Engineer: The target is a four-helix bundle copper-binding protein from Planctomycetota, and the binder is a 70-residue minibinder.

Target sequence: MPHDSNAHDTNELLDCIKICAECSTLCARTAQHCLRLGGPHATAEHQAVLQDCKQACAAAVGFMARGSHYSNTYCRVCAEVCRECADDCDRIANGDPLMNQCAQTCRACAESCERMAGAGV

Starting design: DKVEELFDEYKYLKENKSDDVDKFKELMEYLSEDELLEVIKLIALDGSDIEIELKLIIIIIDFIKERQKQ

Co-folded model of the target and the binder:
Amino acid sequence: MPHDSNAHDTNELLDCIKICAECSTLCARTAQHCLRLGGPHATAEHQAVLQDCKQACAAAVGFMARGSHYSNTYCRVCAEVCRECADDCDRIANGDPLMNQCAQTCRACAESCERMAGAGV
Amino acid sequence: DKVEELFDEYKYLKENKSDDVDKFKELMEYLSEDELLEVIKLIALDGSDIEIELKLIIIIIDFIKERQKQ
């Protein structure tokens, strides 16, 4: 994973990799948790949203860790997926702490990915 | 070589589905930041959505950042 030697650029990249890895792991845990809760939490639509976010974040880790020239473009997609997942978790959570954590982590991941994509802030 | 040794420990943990990361953390002490970044790349290239792979990448990043504070 060769990058320029500027420590600030490397640390921003590592921060994004970390939050994407955390988000992917948490989406997987949240999907299993929601299946155990059942009912509105276990709908096919909600499960698909969690799976999309899990996969998008894991792929973002891979693109960034390898230094792929697709990293910035893919981070735009990952940010969109994460924001949709966060909104879906908020809609369904009904006070569930793990789903609230998932939504918060997905938003942090989206914000970091938007910075990597160069969309501005 | 130290990169290969740490990567081999990752493969061991993955194959045995082990959560015991003590040896992995011990081995990290002998690697430079550039070597740790190379291990992150190698784990990503080995590549699947398996939780242990992402967990170990997080552990390496936390270790790098902690060393930077010193």

How does this design sit on the target?

Analyst: Every structure and change in binding here is predicted, not measured. The binder's helix 4 lies along a helical face of the target. Binder L54 rests against target A21 and V61, binder I58 against target K18, A21 and E22, and binder I61 against target L14, I17 and K18. Binder E51 meets target T25, and binder I64 meets target L14.

Binder D62 and K65 form salt bridges with target K18 and D15, respectively, while binder K65 and Q68 hydrogen-bond to target N11. From helix 3, binder L37 reaches target L14 and binder L45 reaches target R66.

Engineer: Taking that as the parent sequence, what is the expected effect of the binder edit I61A?

Analyst: It is expected to diminish binding. Isoleucine spans target L14, I17 and K18, whereas alanine reaches only L14. Binder D62 gains packing against target K18, but binder E51 loses its contact with target T25. The methyl group probably leaves too much of this nonpolar patch uncovered.

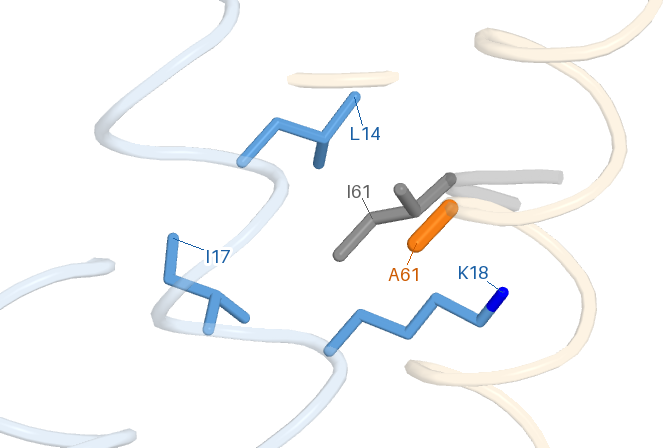
I61A beside target L14, I17 and K18, with the old side chain gray, the new one orange and target residues blue. These views use one predicted model apiece and draw its polar contacts as dashes; the discussion ignores those that don't recur across predictions.

Engineer: Would you keep the I57E mutant or drop it?

Analyst: Drop it; predicted binding suffers. Binder I57 only grazes target I17 and V61, yet with glutamate there the binder cannot be placed reliably. A charge may be costly beside those hydrophobic residues.

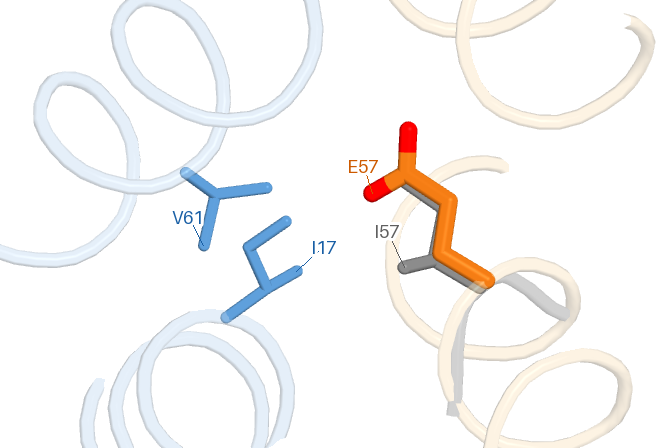
I57E with target I17 and V61.

Engineer: How would I57V together with I58F change the interaction?

Analyst: They would weaken it greatly, by the prediction. Valine shortens the side chain near target I17 and V61, while phenylalanine puts a rigid ring where binder I58 fits against target K18, A21 and E22. Crowding is plausible, but there is no dependable bound structure, and neither edit can be blamed alone.

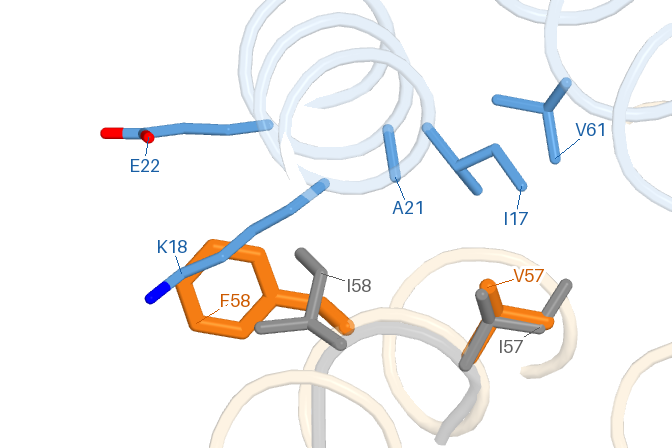
I58F and I57V with target I17, K18, A21, E22 and V61.

Engineer: Tell me whether I40W affects binding.

Analyst: It seems to: modelled binding weakens sharply. Binder I40, on helix 3, lightly brushes target L14 and A65. The mutant's placement is uncertain, so I can only infer that tryptophan needs more room than this position offers.

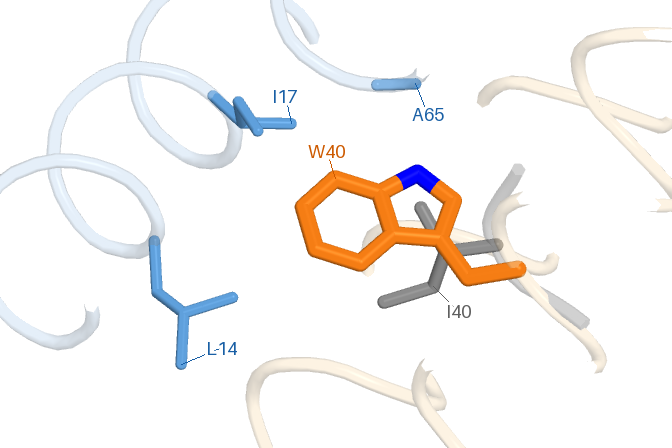
I40W with target L14, I17 and A65.

Engineer: What effect should I expect from E51Q?

Analyst: Expect diminished binding. Binder E51 lies against target T25, and the glutamine mutant has no clear docking position. The two side chains are similar in size, which suggests the charge matters, though the original contact doesn't show why.

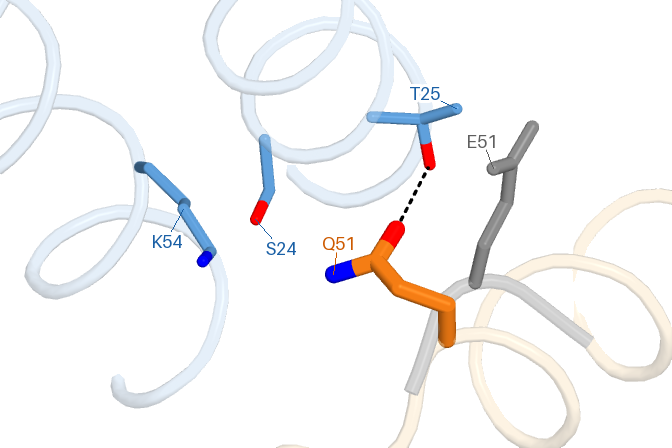
E51Q with target S24, T25 and K54.

Engineer: Would you keep a mutant with D49E and L54M?

Analyst: Either way; predicted binding hardly shifts, so the parent sequence stays. In a binder loop, D49E gives up a faint contact with target A58. Methionine at binder position 54 keeps leucine's contacts with target A21 and V61 and adds A58. A flexible hydrophobic chain appears acceptable there, although the edits could be offsetting each other.

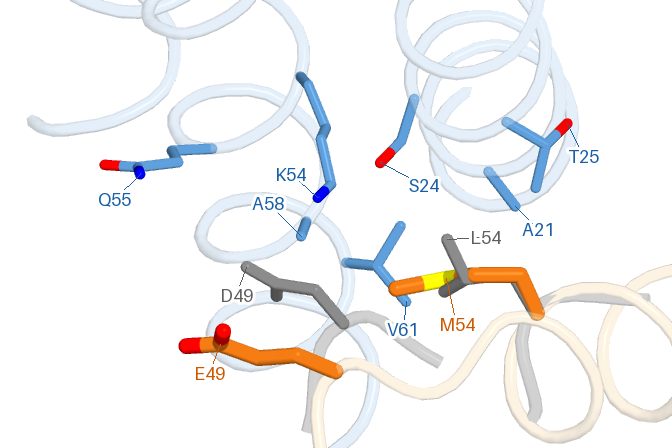
L54M and D49E with nearby target residues including A21, A58 and V61.

Engineer: How would L37K and L45I change the interaction?

Analyst: They are predicted to strengthen it, and this mutant becomes the parent sequence. Both sit on helix 3. Lysine trades leucine's packing against target L14 for light contact with target T10 and L14, while binder I45 stays against target R66. A polar residue may suit the interface edge, or isoleucine may fit better, but the contacts don't explain the gain.

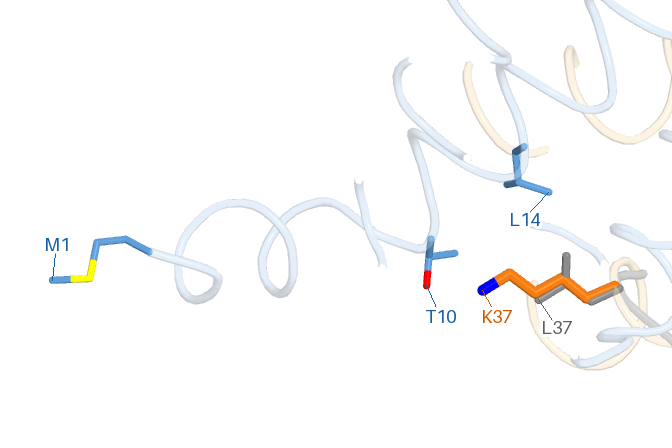
L37K with target M1, T10 and L14.

Engineer: Does D62N affect how the binder holds the target?

Analyst: It seems to: computed binding weakens. Aspartate forms a salt bridge with target K18, and asparagine retains only a hydrogen bond. With size nearly unchanged, the likely loss is the attraction between opposite charges.

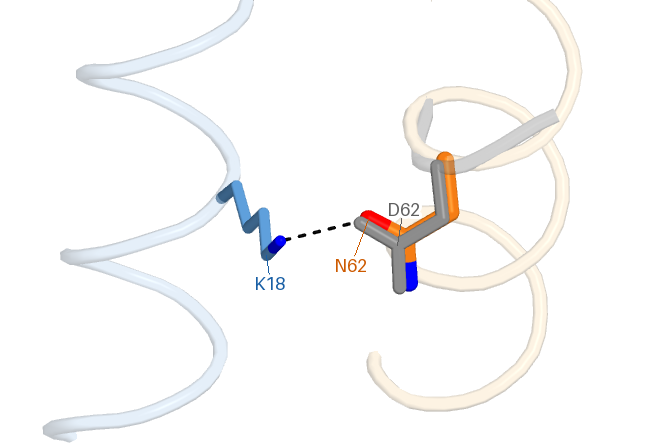
D62N with target K18.

Engineer: What is the expected effect of E51N with I61Y?

Analyst: They are expected to diminish binding severely, and no trustworthy complex emerges. Asparagine shortens and neutralizes the side chain facing target T25. Tyrosine brings a large ring with a hydroxyl to the patch formed by target L14, I17 and K18. Both binder positions are sensitive to single edits, so either could contribute.

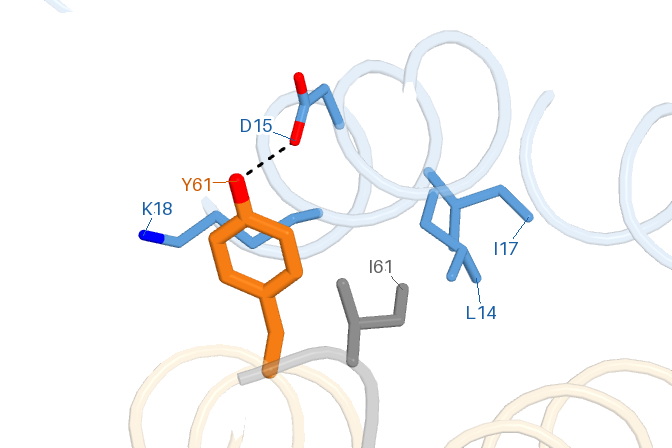
I61Y with target L14, D15, I17 and K18.

Engineer: Keep L54I or drop it?

Analyst: Drop it; predicted binding suffers badly. Leucine bridges target A21 and V61, but isoleucine holds only A21. The two have the same atoms, yet isoleucine branches closer to the backbone, which probably keeps its bulk from reaching target V61. Even a conservative edit changes shape.

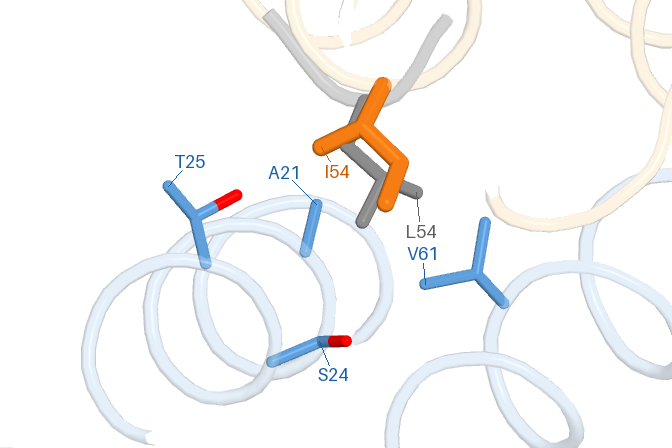
L54I with target A21, S24, T25 and V61.

Engineer: How would K37N change the interaction?

Analyst: It likely wouldn't, according to the prediction, and the parent sequence keeps K37. Asparagine skims target T10 and L14 just as lysine does, suggesting that this position doesn't need a positive charge.

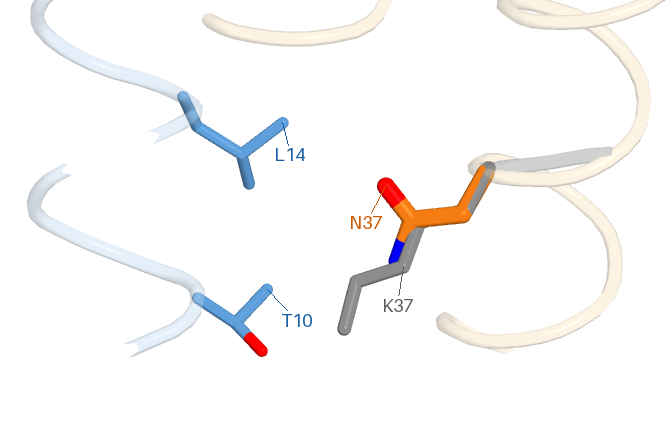
K37N with target T10 and L14.

Engineer: Tell me whether I45S plus I61N affects binding.

Analyst: It seems to: predicted binding falls steeply, and the binder's position becomes uncertain. In the parent sequence, I45 leans on target R66 and I61 covers target L14, I17 and K18. Smaller polar residues presumably sacrifice hydrophobic packing on both binder helices, though their shares of the loss can't be separated.

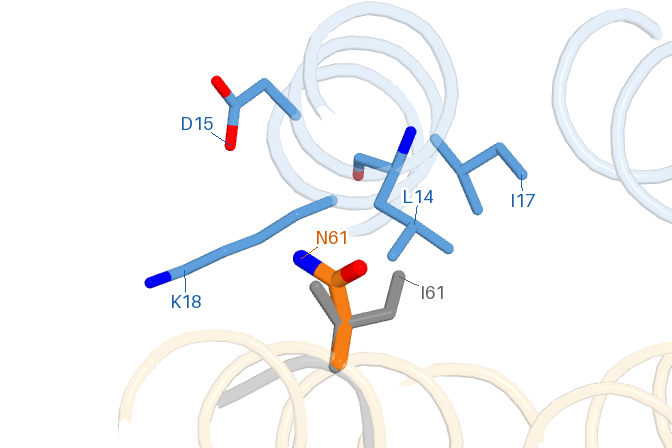
I61N, with the mutant laid onto the earlier design's pose, beside target L14, D15, I17 and K18.

Engineer: What should A44D and I58Q do to binding?

Analyst: They are expected to diminish it greatly. Binder A44 sits just within reach of target G62, A65 and R66, while aspartate finds no lasting contact, even with the arginine. Binder Q58 keeps target A21 but loses target K18 and E22. Binder I40 gains packing against target A65, but binder I45 loses target R66. Polar groups may disturb the close fit at either site.

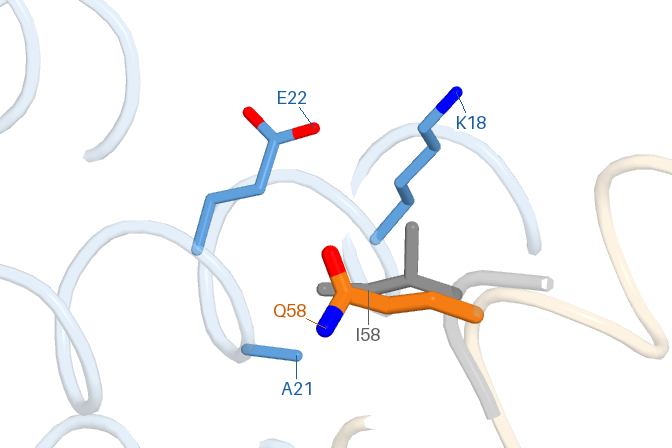
I58Q with target K18, A21 and E22.

Engineer: Would you keep or drop the mutant with I52M and R67K?

Analyst: Keep it; predicted binding improves, and both edits enter the parent sequence. These helix 4 positions make no persistent contact with the target before or after. Any benefit is presumably indirect, and the contacts reveal neither its cause nor which edit matters.

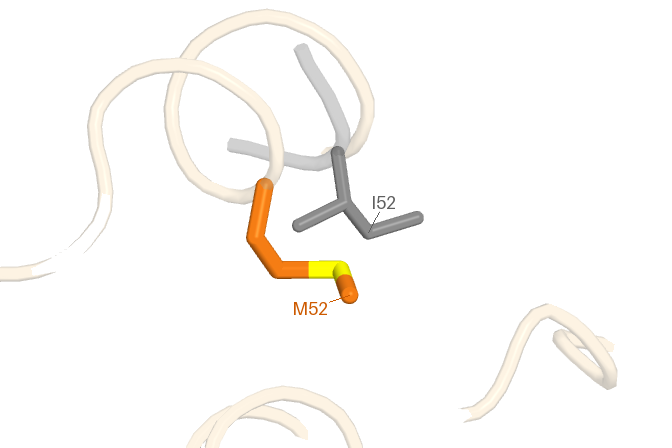
I52M, with no target residue close enough to be drawn.

Engineer: How would E53K with L54Q change the interaction?

Analyst: They would weaken it, as modelled. Binder E53 has a slight contact with target V61 that lysine lacks. Binder Q54 keeps target A21 but loses V61, and new packing between binder K41 and target R66 doesn't compensate. As with L54I, losing the hold on target V61 is a plausible cause, though either edit may contribute.

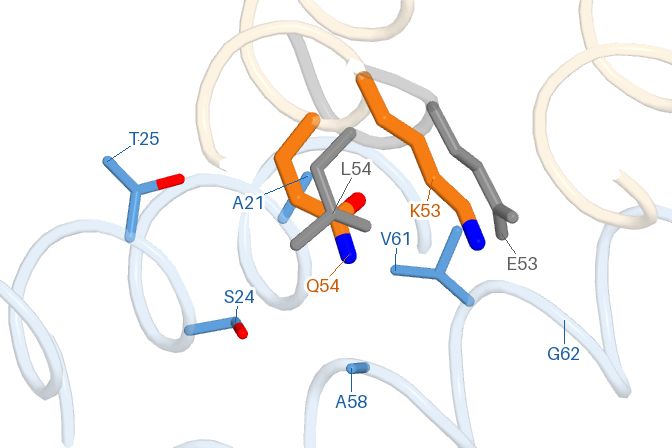
L54Q and E53K with target residues including A21, A58 and V61.

Engineer: Does E53M affect binding?

Analyst: It seems to: computed binding improves, so the edit joins the parent sequence. Glutamate only brushes target V61, while methionine lightly touches both target A58 and V61. Binder L54 also gains packing against target A58, and binder A44 against target R66. Replacing a charge beside this nonpolar patch may let the binder settle more closely.

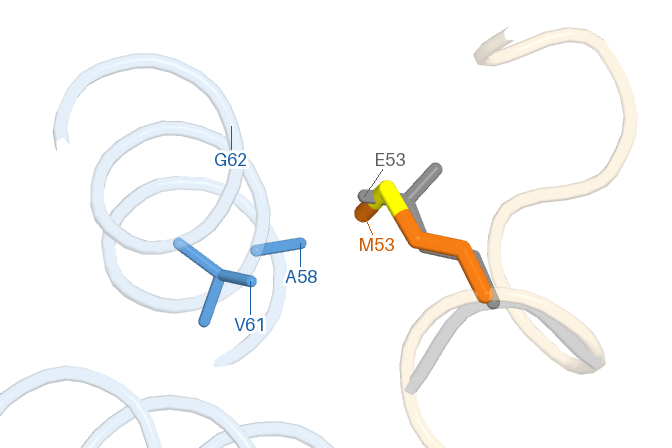
E53M with target A58, V61 and G62.

Engineer: What is the expected effect of I45Q with I61F?

Analyst: They are expected to diminish binding sharply, with no reliable bound arrangement. Glutamine replaces the hydrophobic side chain against target R66, and phenylalanine replaces the one over target L14, I17 and K18. The ring may fit poorly despite being hydrophobic, but its effect can't be separated from the glutamine's.

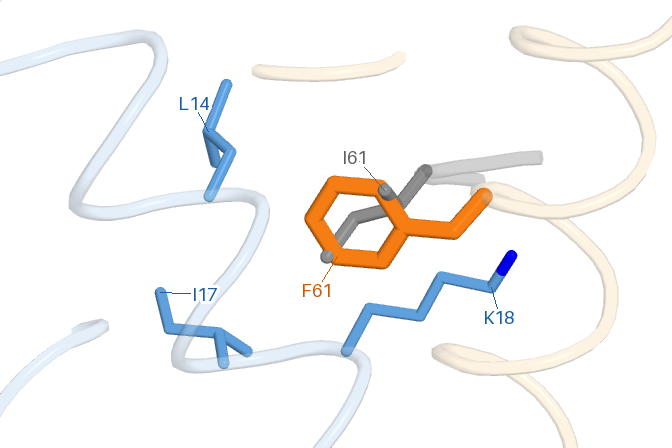
I61F with target L14, I17 and K18.

Engineer: Which design comes out best overall?

Analyst: The one carrying L37K, L45I, I52M, E53M and R67K. Its predicted binding is far better than the starting design's, and its interface is modelled with confidence.

Final design: DKVEELFDEYKYLKENKSDDVDKFKELMEYLSEDELKEVIKLIAIDGSDIEMMLKLIIIIIDFIKEKQKQ

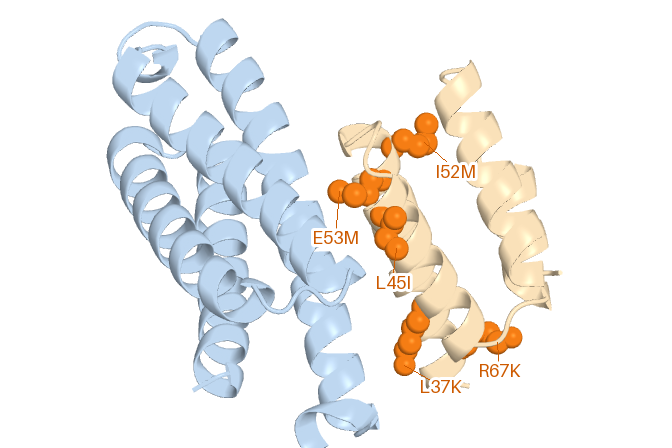
The whole final complex, with the target pale blue, the binder pale orange and side chains that differ from the start as orange spheres.

Engineer: What does this target want from a binder?

Analyst: The predictions favor an aliphatic ridge on the binder's helix 4. Binder L54 spans target A21, A58 and V61, binder I58 meets target A21 and E22, and binder I61 covers target L14, I17 and K18, with binder I64 also on target L14. Beside the ridge, they favor a negative charge at binder position 62 for target K18, glutamate over glutamine at 51, and methionine over glutamate at 53. Binder K65 and Q68 retain polar links to target D15 and N11, respectively, though no edit tests them.

On helix 3, binder I40, K41, A44 and I45 cover target A65 and R66, and the favored designs keep position 44 small and 45 aliphatic. Binder position 37 accepts lysine or asparagine.

The predictions argue against alanine at binder position 61, isoleucine at 54, glutamate at 57 and tryptophan at 40. Aromatic or polar replacements at 58 and 61 also look unfavorable, although that evidence comes only from paired edits.